Mutating a minibinder against an NAD-binding domain protein

The target is an aspartate/homoserine dehydrogenase NAD-binding domain-containing protein from Gammaproteobacteria, possibly just one domain of it.

Target sequence: MADDTVNGDIRVALVGLGEIGELFAEMLLEQTQVKNAPVKIVAVADRHLDSPIALGFAQNNIPVFEDALDLVDLGDKVDIIFNLTENPSVDVSMNLRLMKNKNRHTVIVPVMVAKLLQVFFAD

Starting binder sequence: MSEEEKEKLYEQLLDELAKALAKSGDEDLVVRIMEAFAEMLKASGFEIPEEVFEEIKKEVLEKVKEYKKLLKN

Predicted starting complex, target first:
Amino acid sequence: MADDTVNGDIRVALVGLGEIGELFAEMLLEQTQVKNAPVKIVAVADRHLDSPIALGFAQNNIPVFEDALDLVDLGDKVDIIFNLTENPSVDVSMNLRLMKNKNRHTVIVPVMVAKLLQVFFAD
Amino acid sequence: MSEEEKEKLYEQLLDELAKALAKSGDEDLVVRIMEAFAEMLKASGFEIPEEVFEEIKKEVLEKVKEYKKLLKN
Repeated sequence: MADDTVNGDIRVALVGLGEIGELFAEMLLEQTQVKNAPVKIVAVADRHLDSPIALGFAQNNIPVFEDALDLVDLGDKVDIIFNLTENPSVDVSMNLRLMKNKNRHTVIVPVMVAKLLQVFFAD
Repeated sequence: MSEEEKEKLYEQLLDELAKALAKSGDEDLVVRIMEAFAEMLKASGFEIPEEVFEEIKKEVLEKVKEYKKLLKN
């Protein structure tokens, strides 16, 4: 369902649904659904579209992209992208794509940001 | 985890986040992201000292303004 951003929620995208990404997604969903955090997962990317977590996002009407660059091409529909892979080249390729698209809005954060957040979420 | 360890990790989190946020040309978005992160940490039991948060936000916004100038031309 495409509606306007409600109450200023930050539109979050997650790239990589491996062990780190799965844990972070679960913790972030708890923040949004239980603690009413002002964030909303609007897109995810993972190379394994048939994994249980990818299917779960799809069942909840959250688009799942196999190629992270297709997620980046959503443009201003995404505010912040968490690189949840442990692959720094994914950061580089996504940032280069933002520059190519002249996207001056979207922020890409490296996996270390998610790992540090998880410490506080788990506590 | 001790409060000293939490403060150290929080400073690291803000440093990493600030580096990423400084690349945005959207000052309003940067503020909204920083406030959302602070709210999530508060809900998880860690209160961010207000004076520290405001100083870091100020520094990040200055870097965002510098970045916006570099993007034009």

All structures and binding outcomes here are computed predictions, and none has been measured in an experiment.

The first variant puts arginine in place of the binder's Leu13, and its predicted binding is far weaker than that of the starting design, our incumbent. Leu13, on the first helix, rests against the target's Val113, Leu116 and Leu117. With arginine, no reliable bound arrangement emerges. The likely reason is that burying a charge among hydrocarbon side chains strips it of water and offers nothing in return.

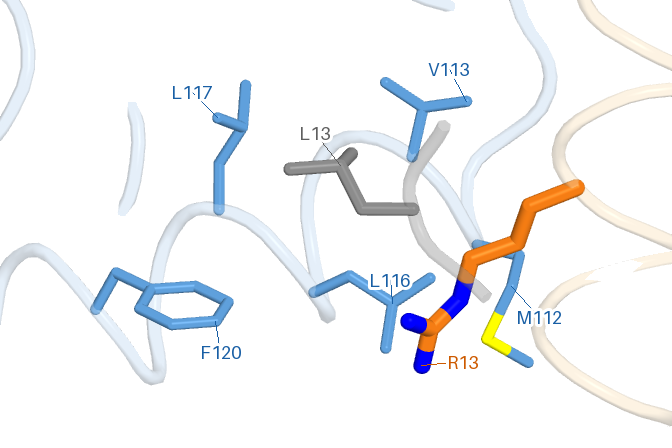
Arginine (orange) in place of Leu13 (gray), laid onto the earlier pose, with the target's Met112, Val113, Leu116, Leu117 and Phe120 in blue. Dashes in these pictures mark polar contacts in a single prediction; the description keeps to bonds found in a majority of the models.

With tyrosine in place of the binder's Leu17, predicted affinity falls sharply. This first-helix leucine only grazes the target's Val109 and Val113, yet the tyrosine variant cannot be placed on the target with confidence. A light contact need not mean spare room, and the ring may simply be too large here.

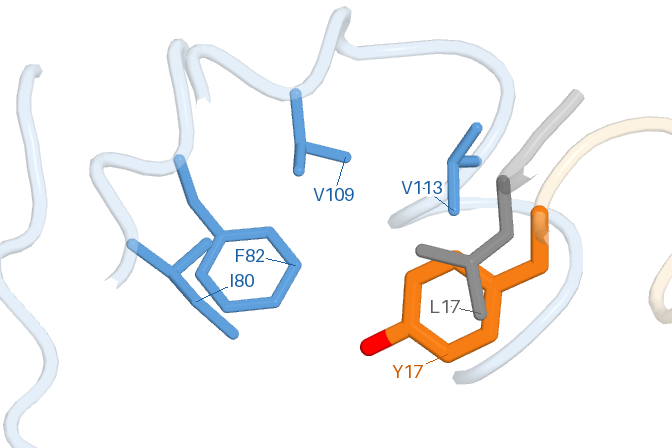
Tyrosine in place of Leu17, with the target's Ile80, Phe82, Val109 and Val113.

Next comes histidine in place of the binder's Lys23, and predicted binding is enhanced. The lysine, late in the first helix, brushes the target's Asn95, while the histidine brushes Arg104. Elsewhere, the binder's Phe37 gains the target's Val113, while its Asp26 and Leu71 stop packing against the target's His105 and Arg104, respectively. Removing a positive charge near an arginine could help, but the contacts give no clear explanation. The His23 variant becomes the incumbent.

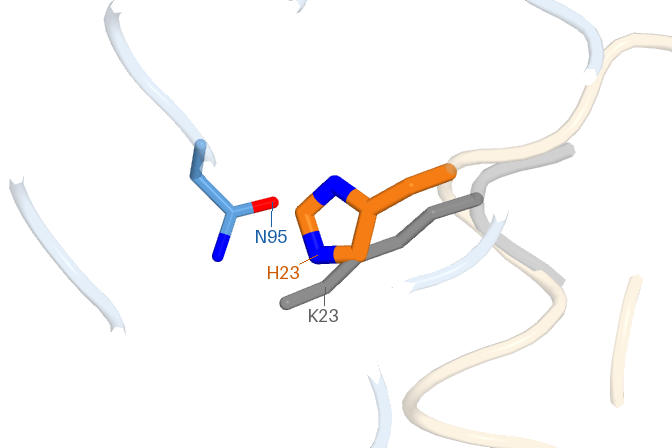
Histidine in place of Lys23, with the target's Asn95.

For the variant with glycine in place of the binder's Ala43, modelled binding is weaker than the incumbent's. Ala43, on the second helix, packs against the target's Lys35, whereas glycine makes a backbone hydrogen bond to it. The binder's Ser44 gains the target's Phe121, and its Met40 loses the target's Ala37. Glycine has no methyl group to pack and tends to loosen helices, which plausibly outweighs the new bond.

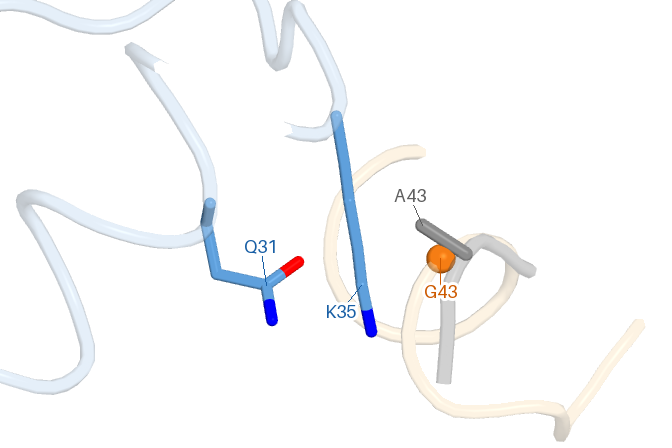
Glycine in place of Ala43, with the target's Gln31 and Lys35.

As a result of leucine in place of the binder's Glu39, predicted affinity decreases. Both side chains reach from the second helix to the target's Pro38, and the variant even adds contacts, from the binder's Ala43 and Ser44 to the target's Lys35 and Phe121, respectively. The contacts do not account for the decline. Perhaps this site suits a side chain that can lie along the proline and still present a polar tip to water.

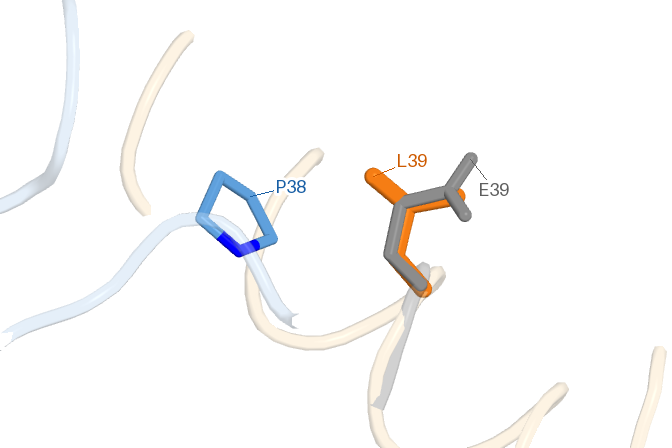
Leucine in place of Glu39, with the target's Pro38.

Put valine in place of the binder's Ser44, and predicted binding is greatly diminished. This second-helix serine hydrogen-bonds to the target's Gln31. Valine packs against the target's Phe121 instead, and the binder's Phe37 loses the target's Val113. Valine has no hydroxyl, so we can infer that added nonpolar contact is a poor substitute for the bond.

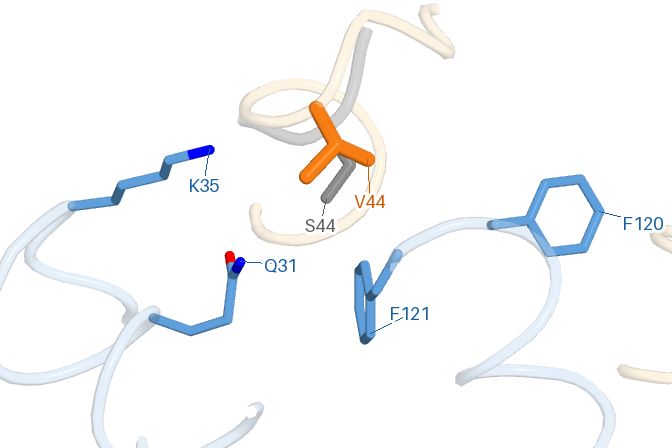
Valine in place of Ser44, with the target's Gln31, Lys35, Phe120 and Phe121.

The variant with tyrosine in place of the binder's Arg32 is predicted to bind far more weakly than the incumbent. Either residue packs from the second helix against the target's Ile10. Further off, the binder gains contacts with the target's Phe120 and Phe121 and loses others with Val113 and Val119. The local packing explains little, but in the starting design Arg32 also hydrogen-bonds to the backbone of the target's Gly8 and Asp9, a job a rigid ring may do badly.

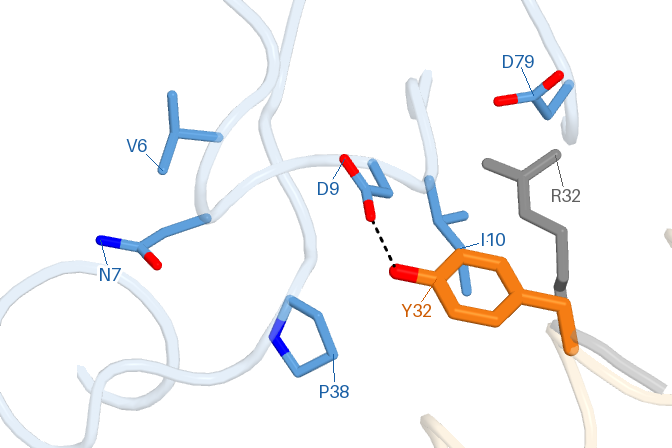
Tyrosine in place of Arg32, with the target's Val6, Asn7, Asp9, Ile10, Pro38 and Asp79.

With aspartate in place of the binder's Met40, computed affinity drops steeply. Met40 extends from the second helix into a mostly nonpolar pocket formed by the target's Gln31, Ala37, Val39 and Phe121. The variant has no dependable bound position, presumably because a short, charged side chain can neither fill that pocket nor stay hydrated in it.

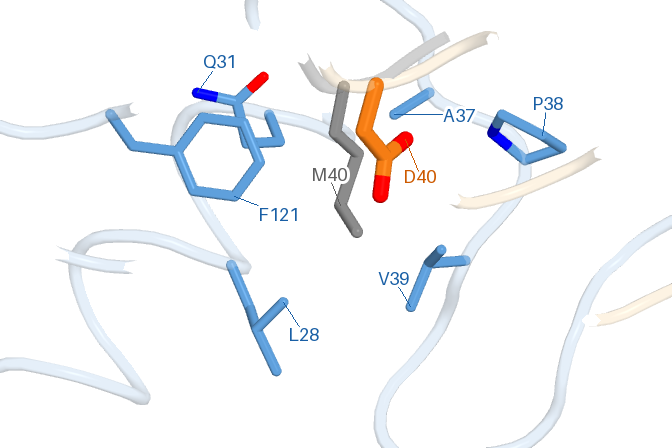
Aspartate in place of Met40, with the target's Leu28, Gln31, Ala37, Pro38, Val39 and Phe121.

Now take histidine in place of the binder's Leu9: predicted binding is diminished. Both residues, near the start of the first helix, lie against the target's Val119 and Phe120. Since the partners are unchanged, the difference probably lies in the quality of the contact, with a polar ring matching these greasy side chains less well than leucine.

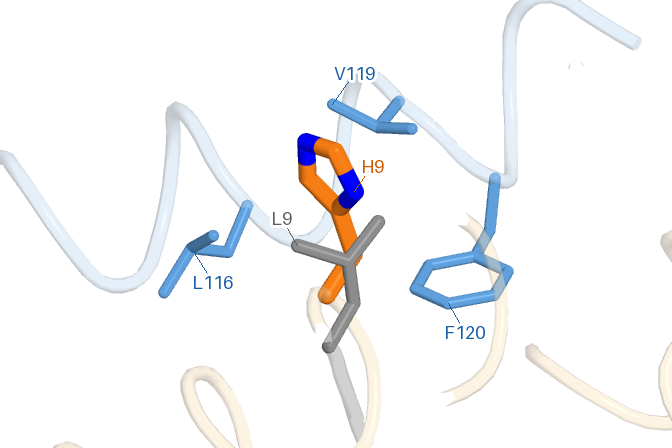
Histidine in place of Leu9, with the target's Leu116, Val119 and Phe120.

For lysine in place of the binder's Met40, modelled binding is far weaker than the incumbent's. Where methionine nestles among the target's Gln31, Ala37, Val39 and Phe121, lysine yields no trustworthy complex. Lysine is long and flexible like methionine, so reach alone is not enough. Taken with the aspartate variant, this suggests that the pocket resists charge of either sign.

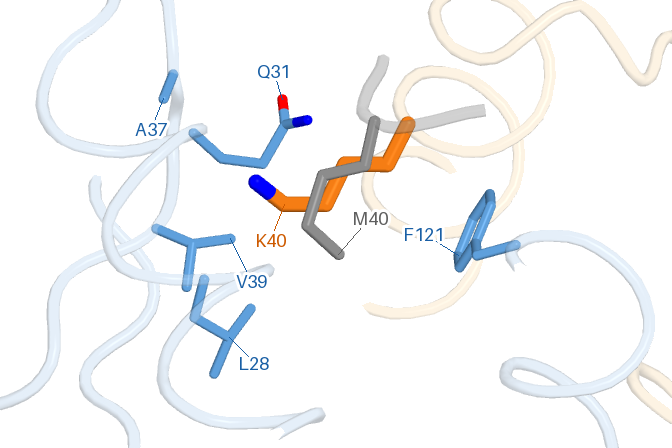
Lysine in place of Met40, with the target's Leu28, Gln31, Ala37, Val39 and Phe121.

As a result of valine in place of the binder's Phe46, predicted affinity decreases greatly. From the loop after the second helix, Phe46 packs against the target's Phe120, which valine hardly reaches. The binder's Leu13 picks up Phe120, while its Phe37 loses the target's Val113. Being hydrophobic is apparently insufficient here without the length and broad face of the ring.

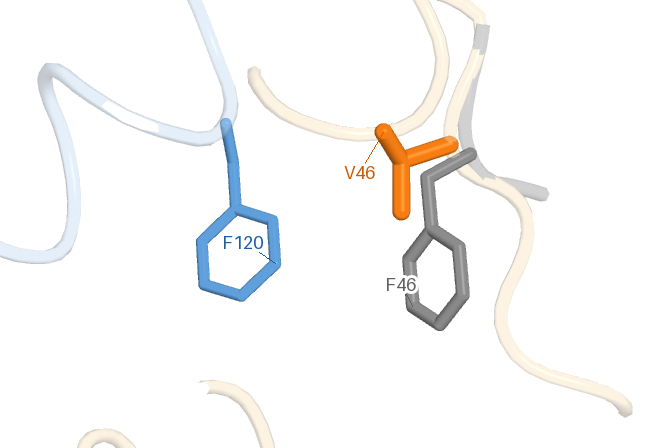
Valine in place of Phe46, with the target's Phe120.

Put histidine in place of the binder's Asp26, and predicted binding is much diminished. Asp26, in the loop between the first two helices, hydrogen-bonds to the target's His105. Histidine instead lies against the target's Ile10, and the binder shifts. Its Ser24 and Gly25 lose their hydrogen bonds to the backbone of the target's His105 and Arg104, and its distant Lys6 loses a salt bridge to the target's Asp123, although Ser44 gains the target's Phe121. The aspartate seems to help hold the whole loop in register.

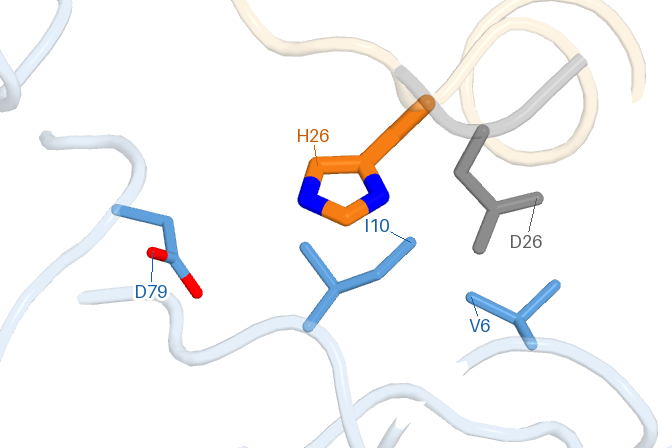
Histidine in place of Asp26, the old binder laid onto the new pose, with the target's Val6, Ile10 and Asp79.

The variant with leucine in place of the binder's Ala36 has far weaker predicted binding than the incumbent. This second-helix alanine sits lightly against the target's Ile10, Pro38 and Val39. Leucine packs against the target's Leu28, Gln31 and Val39, and the binder's Met40 reaches the target's Met27. However, the binder's Gly25, Leu29 and Glu39 lose the target's Arg104, His105 and Pro38, respectively. The extra bulk probably gains its local contacts by pushing the helix out of position.

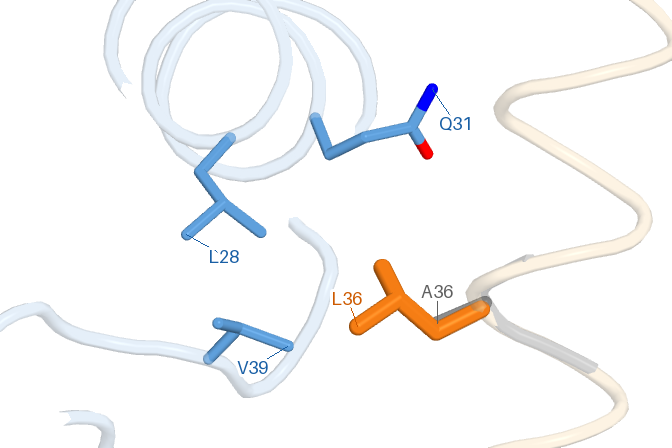
Leucine in place of Ala36, the old binder laid onto the new pose, with the target's Leu28, Gln31 and Val39.

With threonine in place of the binder's Ser24, predicted affinity increases. This loop serine hydrogen-bonds to the backbone of the target's Arg104 and His105. Threonine keeps those bonds and also packs against the target's Val107, while the binder's Ala43 gains a backbone hydrogen bond to the target's Lys35. The benefit likely comes from adding a methyl group without giving up the hydroxyl. This variant, carrying His23 and Thr24, becomes the incumbent.

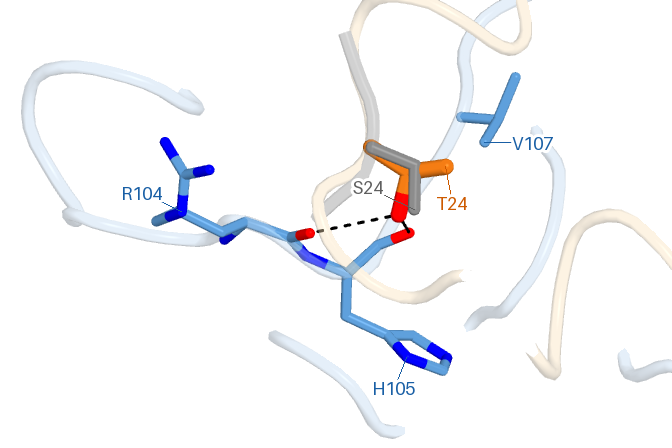
Threonine in place of Ser24, with the target's Arg104, His105 and Val107.

Next is aspartate in place of the binder's Glu39, and predicted binding is greatly diminished. Glutamate rests on the target's Pro38, but the shorter aspartate makes no lasting contact. The binder also loses the target's Lys35 and Val113, despite new packing on Phe120 and Phe121. Leucine keeps the reach and aspartate keeps the charge, yet both fall short, so the site may need the two properties together.

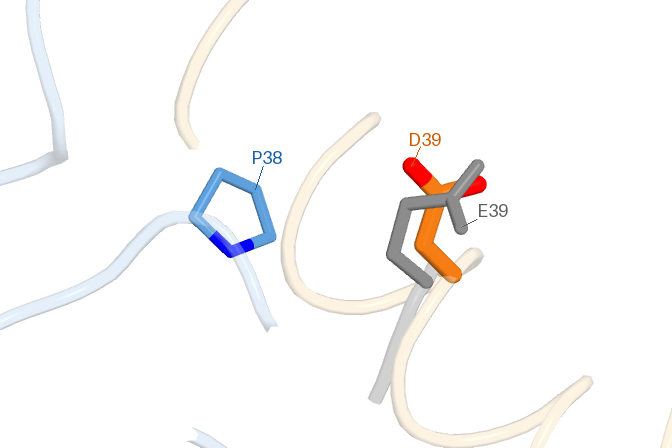
Aspartate in place of Glu39, with the target's Pro38.

For alanine in place of the binder's Ser44, computed binding is far weaker than the incumbent's. Serine now both bonds to the target's Gln31 and packs against Phe121, and alanine keeps only the packing. Among other rearrangements, the binder's Lys6 loses its salt bridge to the target's Asp123. Since both valine and the small alanine fare badly, the missing hydroxyl is a likelier cause than size.

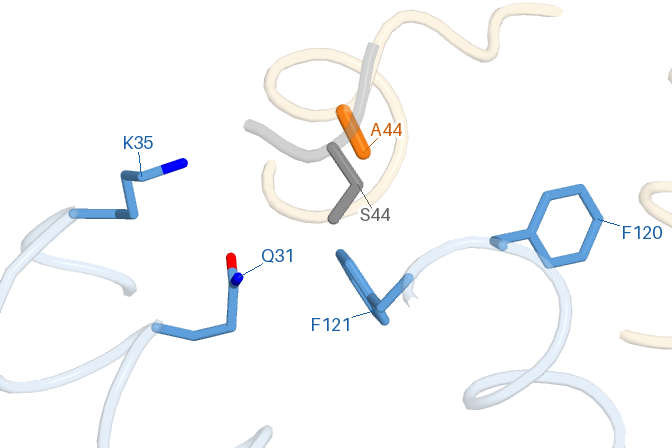
Alanine in place of Ser44, with the target's Gln31, Lys35, Phe120 and Phe121.

With valine in place of the binder's Ile33, predicted affinity holds about level. Ile33 packs from the second helix against the target's Ile10 and Ile80, which valine only skims. The binder's Arg32 trades its bond to the target's Gly8 for a salt bridge with Asp79, and its Asp26 packs against the target's His105, while a contact with the target's Val113 and a backbone bond to Lys35 lapse. Gains and losses may cancel, and the incumbent keeps Ile33.

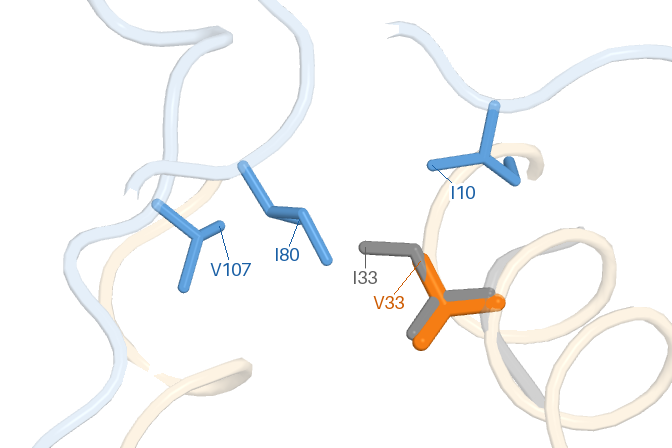
Valine in place of Ile33, with the target's Ile10, Ile80 and Val107.

Put leucine in place of the binder's Arg32, and predicted binding is sharply diminished. Arginine bonds to the backbone of the target's Gly8 and packs against Ile10, whereas leucine lacks the bond and scarcely meets Ile10. The binder's Ile33 and Phe37 also lose the target's Ile10 and Ile80, respectively. Together with the tyrosine variant, this points to a need for a long, flexible side chain with a hydrogen-bonding tip.

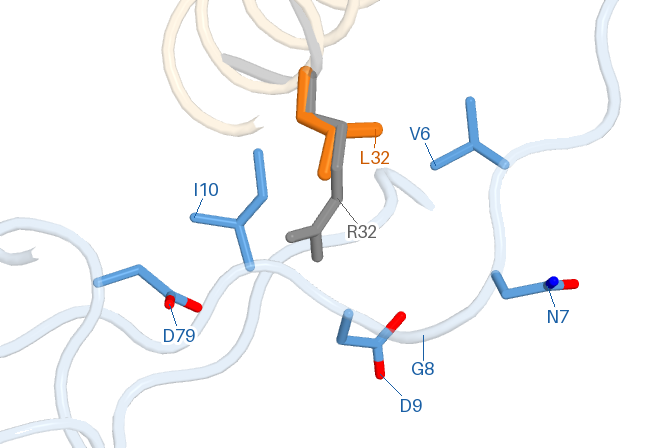
Leucine in place of Arg32, with the target's Val6, Asn7, Gly8, Asp9, Ile10 and Asp79.

The variant with tyrosine in place of the binder's Leu41 is predicted to bind far more weakly than the incumbent. Leu41, on the second helix, packs against the target's Phe120, while tyrosine meets Phe121. The binder's Tyr10 and Leu13 gain Phe120 and its Met40 gains the target's Leu28, but its Lys6, Ala20 and Phe37 lose the target's Phe120, Val109 and Val113, respectively. Such widespread change suggests that the larger ring disturbs how both helices sit.

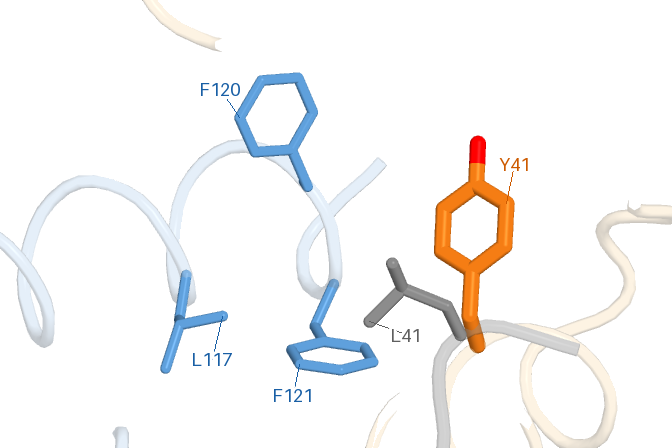
Tyrosine in place of Leu41, with the target's Leu117, Phe120 and Phe121.

The best design overall carries histidine in place of Lys23 and threonine in place of Ser24. Its interface is modelled with confidence, and it is predicted to bind better than the starting design.

Final binder sequence: MSEEEKEKLYEQLLDELAKALAHTGDEDLVVRIMEAFAEMLKASGFEIPEEVFEEIKKEVLEKVKEYKKLLKN

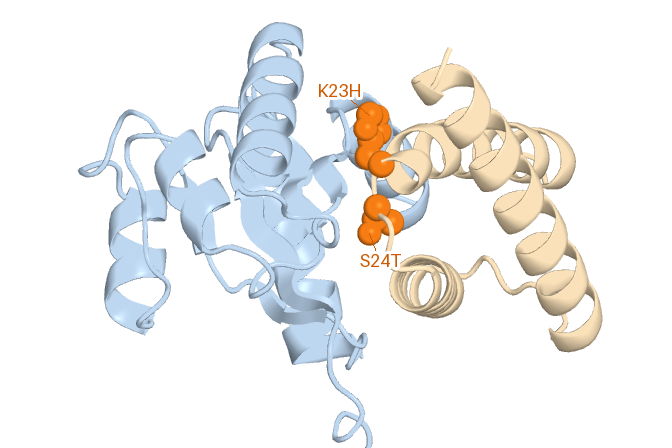
The final complex, with the target pale blue, the binder pale orange and the side chains that differ from the start as orange spheres.

The predictions favor a binder that covers the target's nonpolar surface with well-fitted hydrophobic side chains. Binder Leu9 and Leu13 meet the target helix running from Val113 to Phe120, binder Leu41 and Phe46 meet its Phe120, and binder Met40 fills the pocket by the target's Val39 and Phe121. Binder Phe37, never mutated here, lies against the target's Ile80, Phe82, Val113 and Leu117, and position 33 accepts isoleucine or valine.

Around this core, the predictions favor specific polar residues on the binder: Thr24 and Asp26 at the target's Arg104 and His105, Arg32 toward its Gly8, Glu39 along its Pro38 and Ser44 at its Gln31. They also prefer histidine to lysine at binder position 23, for reasons that remain unclear. They argue against charge at binder positions 13 and 40, a polar ring at 9, extra bulk at 17, 36 and 41, smaller side chains at 39, 43 and 46, and trading an existing hydrogen bond for nonpolar contact.